# Reading a minibinder interface through its side chains

The target is an HTH araC/xylS-type domain-containing protein: MDTHADEDAHLTPSTRDWVLRAAPLPQIERIEAYFHGHGFEMHRHDTYAIGHTMSGVQSFQYGKALVNNLPGQTMVLHPDEAHDGHAGTEDGFRYRMFYLEPAMIQQVLGGKPLPFIKGGASNDPRLFRATQALLSDLNTALDPLELDDAIYDLAIALQAAAGVRKGRQSVNYAGAQRAREMLMASLEQGVSLTDLEQASDTDRWRLSRDFRVLFGTTPYRYLTLRRLDLVRHSIALGVSLSDASVMAGFSDQSHMTRHFVKTFGYPPGRWLKMLAARA

The starting design is a 92-residue minibinder: RRRFSDRDAERIRDFFLEFARKLIRMAGDGFSYLQRILKKLIERFEVATDRKTLRKLLFYLYRIFEHLAPFMPDDREYHRLIRIFKSFRDRQ

Modelled complex:
């Protein structure tokens, strides 16, 4: 079927793309989004990104493979893995996705290896249902008990879908968790390596290794990524890009923007336009 | 201050508190996440005053019991509690 929207899409591509965010929670970000054509550039994030294609076909470069996410499959993009996203057909694609820090999974797993879904997609029906519980209604706020239950289901379903993996050697989960909490409490000013060693009761090299195993990235990269979360929060409330950057602890807007694109695959101005297209 | 306006709701609340405390004991050390949820449920039950809130809390207690079920070595309490939850839900 021929539609007039297709003709307008290639003349004004940013006005066709949109993102709808559910009410943000510290533990989880849930979105619905539509992209016509190539949605975002190759990027990395320290969260699990888990979701379902609602219409169209989402294709993504994942490692050396091109993966097409089919209806009934659950897409799983792992912490700190490079990927992009684009339509598998000319009609664009619409999807629902949530972003969840490994720290939330670790609350259930207690320092066990993070689940890894080989190939970036799963047909496991338990994982599908656990994902659907978080994505079926983006307009309704999640009660804290509902969220706790859903995170438990998800972590167990991910572990089951990933299958048995060789365990890591001993990691200092309690120490890494204390370091994570210190970083969260001091996002704007940051923390010294000495402070992190003190909080974790481990040296900086072991802390960095354990933190990456447990939480998907290194401590200072984690700080940068959480500062970007502050920027997104601030600019969604109307704070300028320049002010949001400095308030979050970046040296300037250019510094913030480079990290934003590496993390999310598009610049912050485009993100704001996509949010406004659905408001 | 734990006043209920409904005698049936008060009996359900008291039973649910006792059951939640029993589940914490049964969960053991390997289920610290579920124990934290159970402690939140107990706190909310202690202040619950209406039937709608009590039904919500019972639903999540049932969910936790389902999560623990594969790890329960003796299912007699589990089966009894499931029958109670089903009876309560059916009276809606």
């Amino acid at each position: 079927m021929d539609t007039h929207a297709d003709e307008d899409a290639h003349l004004t591509p940013s006005t066709r793309d949109w993102v709808l965010r559910a009410a943000p929670l510290p533990q989880i970000e849930r979105i619905e989004a539509y992209f016509h054509g190539h949605g975002f550039e190759m990027h990395r994030h320290d969260t699990y990104a888990i979701g379902h294609t609602m219409s169209g076909v989402q294709s993504f470069q994942y490692g050396k493979a091109l993966v097409n996410n089919l209806p009934g499959q659950t897409m799983v993009l792992h912490p700190d893995e490079a990927h992009d996203g684009h339509a598998g057909t000319e009609d664009g694609f619409r999807y629902r996705m949530f972003y969840l820090e490994p720290a939330m999974i670790q609350q259930v797993l207690g320092g066990k290896p993070l689940p890894f879904i080989k190939g970036g997609a799963s047909n496991d029906p338990r994982l599908f249902r656990a994902t659907q519980a978080l994505l079926s209604d983006l307009n309704t706020a999640l009660d804290p008990l509902e969220l706790d239950d859903a995170i438990y289901d998800l972590a167990i379903a991910l572990q089951a879908a990933a299958g048995v993996r060789k365990g890591r050697q001993s990691v200092n989960y309690a120490g890494a968790q204390r370091a994570r909490e210190m970083l969260m409490a001091s996002l704007e000013q940051g923390v010294s390596l000495t402070d992190l060693e003190q909080a974790s009761d481990t040296d900086r090299w072991r802390l960095s290794r354990d933190f990456r195993v447990l939480f998907g990235t290194t401590p200072y990269r984690y700080l940068t990524l959480r500062r970007l979360d502050l920027v997104r929060h601030s600019i969604a409330l109307g704070v300028s890009l320049s002010d949001a950057s400095v308030m979050a602890g970046f040296s300037d807007q250019s510094h913030m923007t480079r990290h934003f694109v590496k993390t999310f695959g598009y610049p912050p101005g485009r993100w704001l336009k996509m949010l406004a297209a659905r408001a | 201050r734990r006043r209920f306006s409904d005698r049936d709701a008060e009996r359900i609340r008291d039973f649910f508190l006792e059951f939640a405390r029993k589940l914490i004991r049964m969960a053991g050390d390997g289920f610290s996440y579920l124990q934290r949820i159970l402690k939140k449920l107990i706190e909310r039950f202690e202040v619950a005053t209406d039937r709608k809130t009590l039904r919500k809390l019972l639903f999540y207690l049932y969910r936790i019991f389902e999560h623990l079920a594969p790890f329960m070595p003796d299912d007699r309490e589990y089966h009894r509690l499931i029958r109670i939850f089903k009876s309560f839900r059916d009276r809606q």

The site is mostly helical. It includes the target's Gln107 and Val108 and a stretch from Asp143 to Asp153, where Leu145 and Tyr152 offer nonpolar surface among acidic side chains. The binder meets it with its second and third helices. Below, residues numbered under 100 belong to the binder and those over 100 to the target.

All structures and binding effects here are computed, so they are presumably reasonable guesses, but none is measured. Each candidate is compared with the parent sequence, the best design up to that point.

## 1. Position 34

Suppose Leu34Tyr were present. Would the binder hold the target less well? Yes, far less well, by prediction.

Leu34, on helix 2, packs against the target's Tyr152. With tyrosine there, no reliable binding arrangement emerges. A larger side chain ending in a polar hydroxyl may suit this nonpolar contact poorly. Leucine stays.

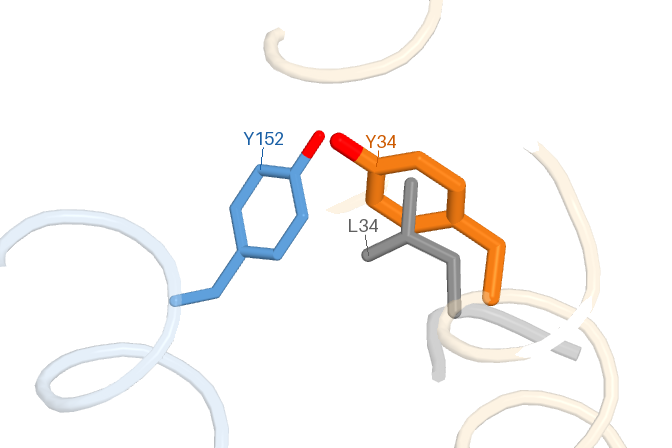
Leu34Tyr laid onto the parent's pose beside target Tyr152, with the old side chain gray, the new one orange and target residues blue. Dashes in these pictures mark polar contacts in a single prediction; the text follows the consensus of the predictions, so the two can differ.

## 2. Position 57

What is the verdict on Leu57Val? Beneficial, according to the prediction.

Leu57, on helix 3, only grazes the target's Leu145, and the shorter valine makes no lasting target contact. Binder Lys56 also stops packing against Asp143, though their salt bridge remains. These contacts do not explain the gain. Val57 joins the parent sequence.

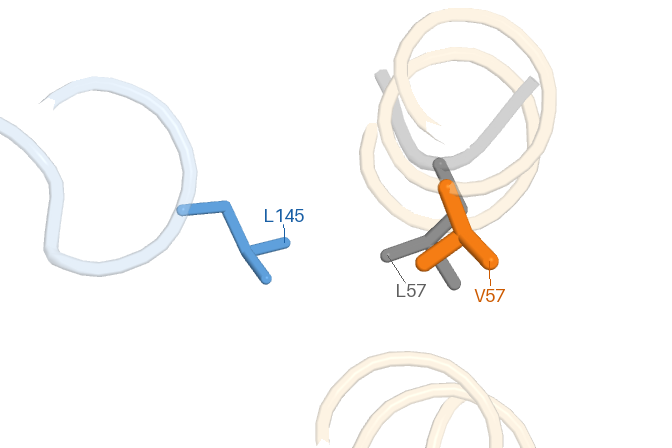
Leu57Val with target Leu145.

## 3. Position 33

Is Tyr33Ala good or bad for binding? It is predicted to be very bad.

Tyr33, on helix 2, lies against the target's Gln107, Val108, Asp148 and Tyr152 and hydrogen-bonds to the backbone of Asp148. Alanine has neither the ring nor the hydroxyl, and the candidate finds no convincing placement. Tyrosine probably anchors the binder by bridging the two parts of the site, and it is kept.

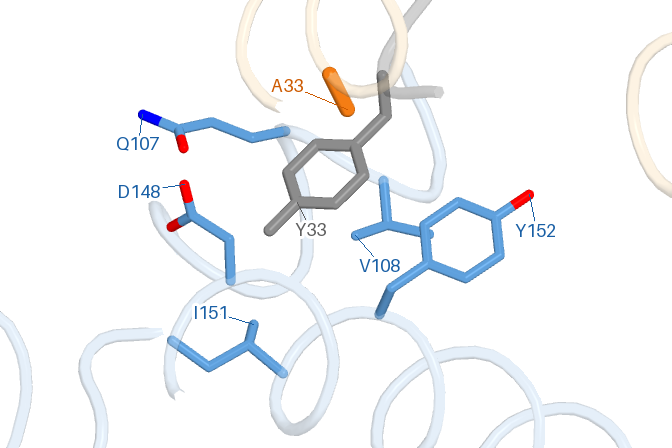
Tyr33Ala with target Gln107, Val108, Asp148, Ile151 and Tyr152.

## 4. Position 36

Suppose Arg36Lys were present. Would this be a poorer binder? No, it is expected to be about as good as before.

Arg36, on helix 2, donates a hydrogen bond to the target backbone at Gln107. Lysine keeps the positive charge but makes no consistent contact, which suggests that the bond contributes little. With nothing gained, the parent sequence stands.

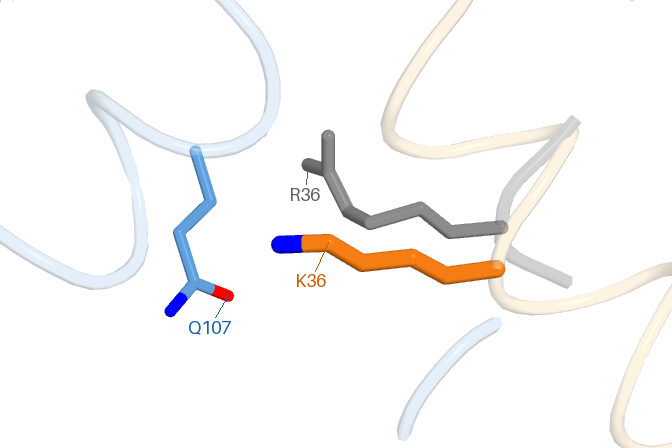
Arg36Lys with target Gln107.

## 5. Positions 36, 40, 63 and 67

How do we judge Arg36Asn, Lys40Tyr, Arg63Ser and His67Gln together? Strongly detrimental in the prediction.

In the parent sequence, Lys40 forms a salt bridge with the target's Asp148, Arg63 pairs with Asp149 and Asp153, and His67 hydrogen-bonds to Asp149 while touching Tyr152. All four replacements are uncharged, and the binder moves to another surface. There Asn36 meets Leu230, Tyr40 meets Met247, Gln67 rests on Leu237, and Ser63 bonds to that leucine's backbone.

Losing so much positive charge plausibly removes the attraction to the acidic site, though no single substitution can be blamed. None is retained.

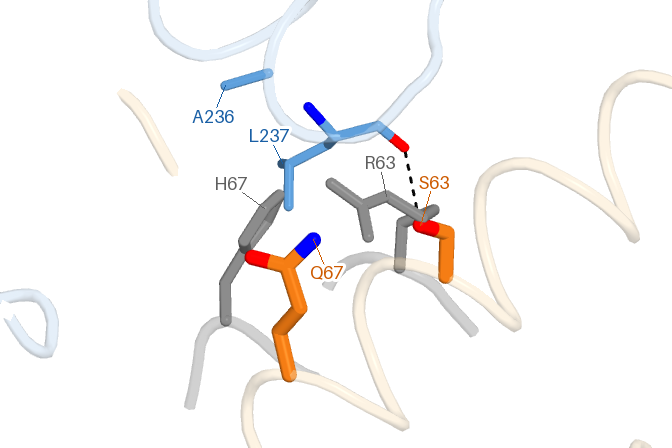
His67Gln and Arg63Ser near target Ala236 and Leu237, with the parent binder laid onto the candidate's pose.

## 6. Position 63

Does Arg63Pro help or hurt binding? The prediction is that it hurts greatly.

Arg63 reaches from helix 3 to pack on the target's Asp149 and form salt bridges with both Asp149 and Asp153. With proline, the binder has no dependable position on the target. Proline removes the charge and, lacking a backbone NH, tends to disrupt helices, so either effect could be responsible. Arginine remains.

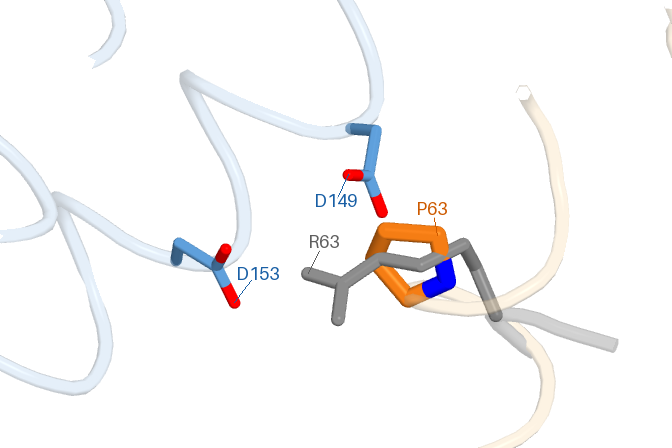
Arg63Pro laid onto the parent's pose, with target Asp149 and Asp153.

## 7. Positions 33, 44, 56 and 67

Suppose Tyr33Leu, Arg44Lys, Lys56Tyr and His67Ser were all present. Would binding be weaker? Yes, much weaker, as modelled.

No credible complex appears. Leucine cannot reproduce Tyr33's flat ring or its hydrogen bond. Arg44 and Lys56 both pair with the target's Asp143 in the parent sequence, and only position 44 keeps its charge. Serine is probably too short for His67's contacts with Asp149 and Tyr152. Given the alanine result, losing Tyr33 might suffice, but the effects cannot be separated. The candidate is dropped.

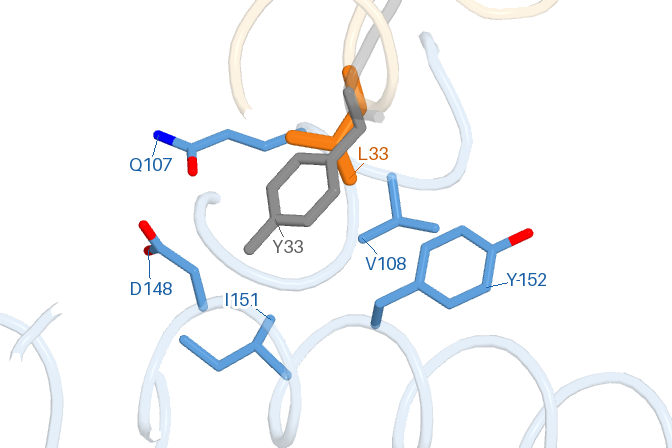
Tyr33Leu laid onto the parent's pose, with target Gln107, Val108, Asp148, Ile151 and Tyr152.

## 8. Positions 34, 40, 44 and 50

What should we make of Leu34Phe, Lys40Arg, Arg44Glu and Asp50Asn? The set is predicted to be highly detrimental.

Much of the interface survives. Phe34 still packs on the target's Tyr152, so a ring can be accommodated there. Arg40 keeps the Asp148 salt bridge, touches Pro144 and Leu145, and bonds to the Pro144 backbone. Position 50, in a loop, has no stable target contact either way. Binder Arg36 gains a hydrogen bond to Gln107, while Tyr33 stops packing on that residue.

Glu44 still touches Leu145, but the salt bridge to Asp143 is gone. Placing a negative charge near that aspartate is a likely cost, although it is not tested alone. The parent sequence is unchanged.

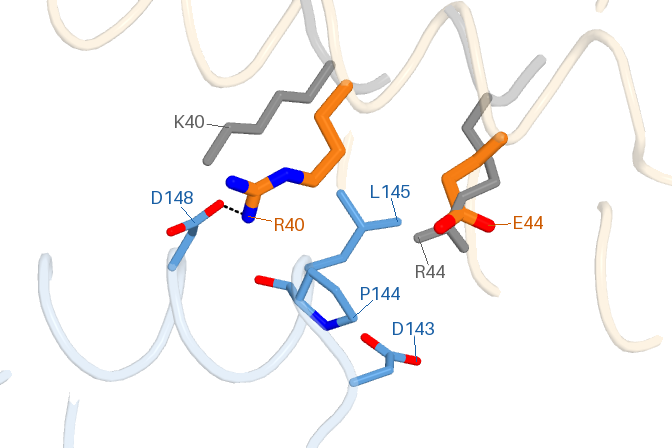
Lys40Arg and Arg44Glu with target Asp143, Pro144, Leu145 and Asp148.

## 9. Position 41

Good or bad for binding: Leu41Phe? Very bad, the prediction says.

Leu41, on helix 2, makes a hydrophobic contact with the target's Leu145. Phenylalanine is also hydrophobic, yet the candidate settles into no clear binding mode. Its rigid ring may be too bulky where binder Arg44 and Tyr60 already press on Leu145. Leucine is kept.

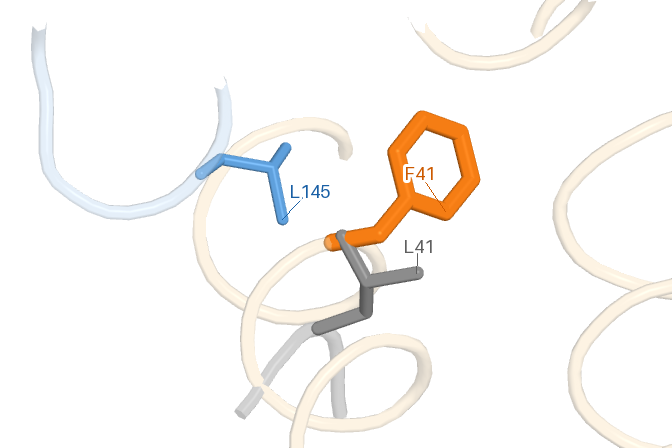
Leu41Phe with target Leu145.

## 10. Positions 34, 40, 44 and 56

Suppose we combine Leu34Asp, Lys40Ile, Arg44Asn and Lys56Leu. Does that make a poorer binder? Yes, a far poorer one is predicted.

The binder cannot be placed with any certainty. Aspartate puts a charge where leucine packed on the target's Tyr152, and the other substitutions remove the positive partners of Asp148 and Asp143. A more negative binder should suit this acidic surface less, though each substitution's share is unknown. None goes forward.

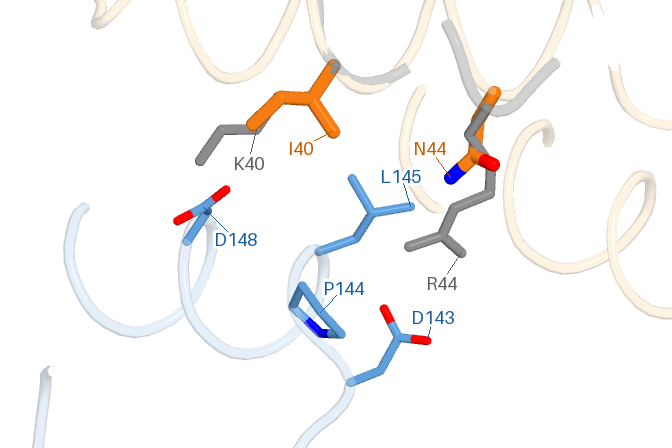
Arg44Asn and Lys40Ile laid onto the parent's pose, with target Asp143, Pro144, Leu145 and Asp148.

## 11. Positions 33, 37, 44 and 63

What is the verdict on Tyr33Phe, Ile37Val, Arg44Ser and Arg63Gln? Severely detrimental to predicted binding.

Again there is no trustworthy complex. Phenylalanine keeps the ring but cannot make Tyr33's hydrogen bond, and valine shortens the side chain that packs on the target's Asp148. Serine and glutamine cannot form the arginines' salt bridges to Asp143, Asp149 and Asp153. With those losses mixed in, we cannot tell whether the tyrosine hydroxyl is essential. The parent sequence stays.

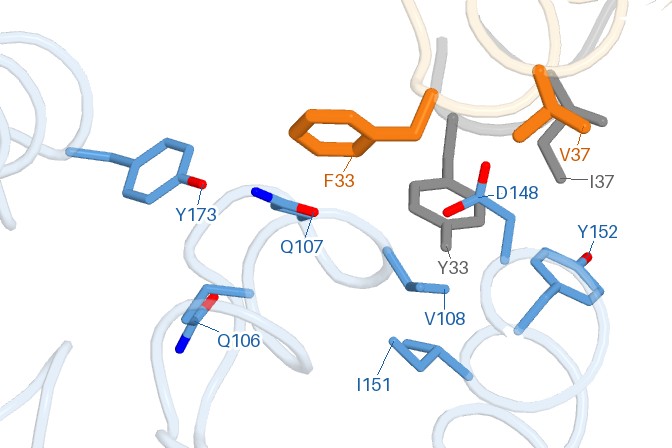
Tyr33Phe and Ile37Val laid onto the parent's pose, with target residues including Gln107, Val108, Asp148 and Tyr152.

## 12. Position 53

Is Thr53Arg good or bad for binding? Bad, by prediction.

Neither threonine nor arginine at this helix 3 position holds a contact with the target, so the contacts leave the decline unexplained. Extra positive charge is evidently no automatic benefit, even against an acidic site. This candidate is set aside.

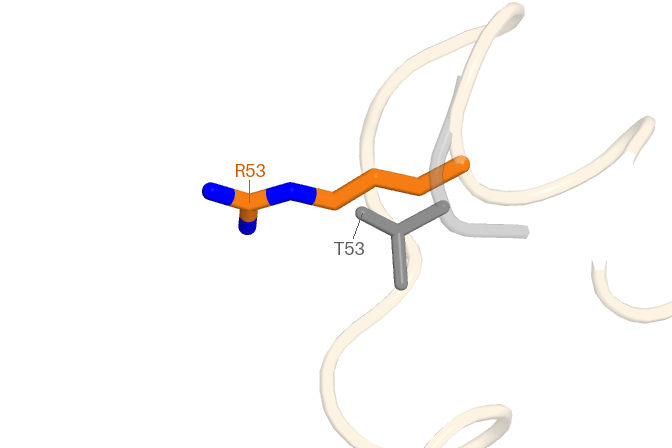
Thr53Arg, with no target residue close enough to be drawn.

## 13. Position 36

Suppose Arg36Asn were present alone. Would binding suffer? No, it is predicted to stay about the same.

Like lysine, asparagine gives up the hydrogen bond to the target's Gln107 backbone, and it also drops the charge. Both seem dispensable, so this substitution alone is unlikely to explain the relocation of candidate 5. The parent sequence keeps Arg36.

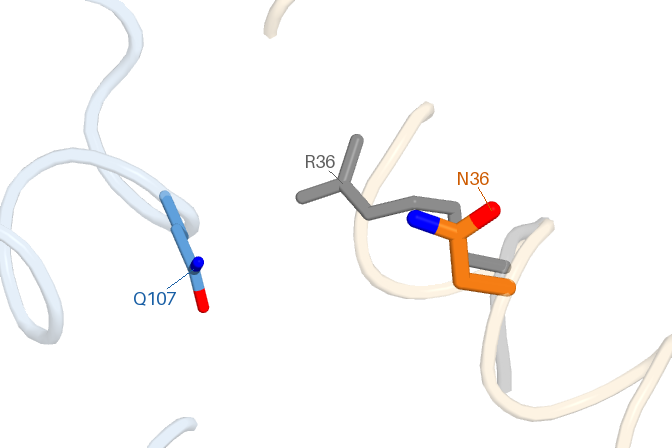
Arg36Asn with target Gln107.

## 14. Positions 32, 53, 56 and 67

And the verdict on Ser32Glu, Thr53Arg, Lys56Thr and His67Lys? Beneficial, as computed.

Positions 32 and 53 have no persistent target contact before or after. Thr56 gives up the salt bridge to the target's Asp143, which still pairs with binder Arg44. Lys67 replaces histidine's hydrogen bond with salt bridges to Asp149 and Asp153, and packs on Asp149 and Tyr152.

Lysine is longer and more reliably charged than histidine, so it is a plausible source of the gain, but it is not tested alone. All four substitutions are adopted, including Thr53Arg, which is unfavorable by itself.

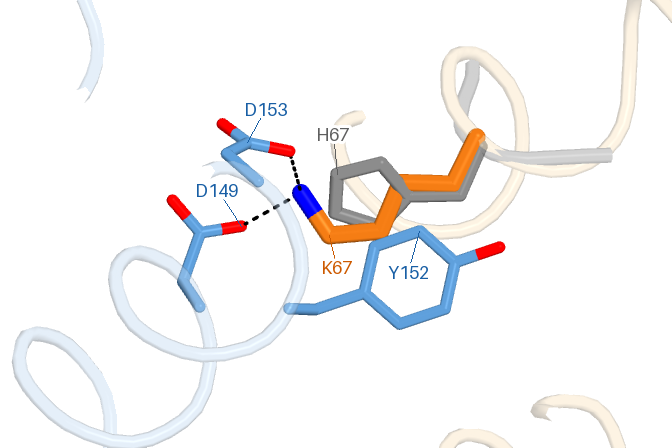
His67Lys with target Asp149, Tyr152 and Asp153.

## What this target wants

Candidate 14 is the best design overall, predicted to bind far better than the start through a confidently modelled interface. It carries Ser32Glu, Thr53Arg, Lys56Thr, Leu57Val and His67Lys.

Its sequence is: RRRFSDRDAERIRDFFLEFARKLIRMAGDGFEYLQRILKKLIERFEVATDRKRLRTVLFYLYRIFEKLAPFMPDDREYHRLIRIFKSFRDRQ

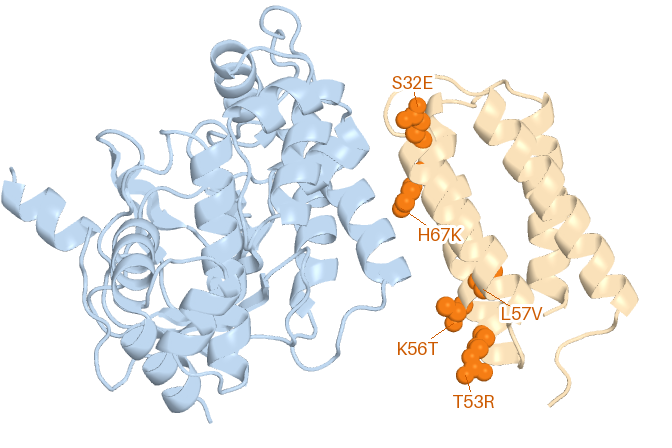
The whole final complex, with the target pale blue, the binder pale orange and side chains that differ from the start as orange spheres.

The predictions favor tyrosine at binder position 33, spanning the two parts of the site, and leucines at 34 and 41 against the target's Tyr152 and Leu145. Ile37 packs on Asp148 and Tyr60 on Leu145, Glu146 and Asp149, though neither is varied alone. In a binder loop, Asp29 touches Leu109 and Gly30 makes a backbone hydrogen bond with Val108.

Around this packing, the predictions favor long, positive side chains that reach particular aspartates: Lys40 for Asp148, Arg44 for Asp143, and Arg63 and Lys67 for Asp149 and Asp153. Position 36 tolerates change, the best design does without a charge at 56, and valine is preferred to leucine at 57.

They argue against shrinking Tyr33, putting tyrosine at 34 or phenylalanine at 41, inserting proline at 63, or stripping away several salt bridges at once.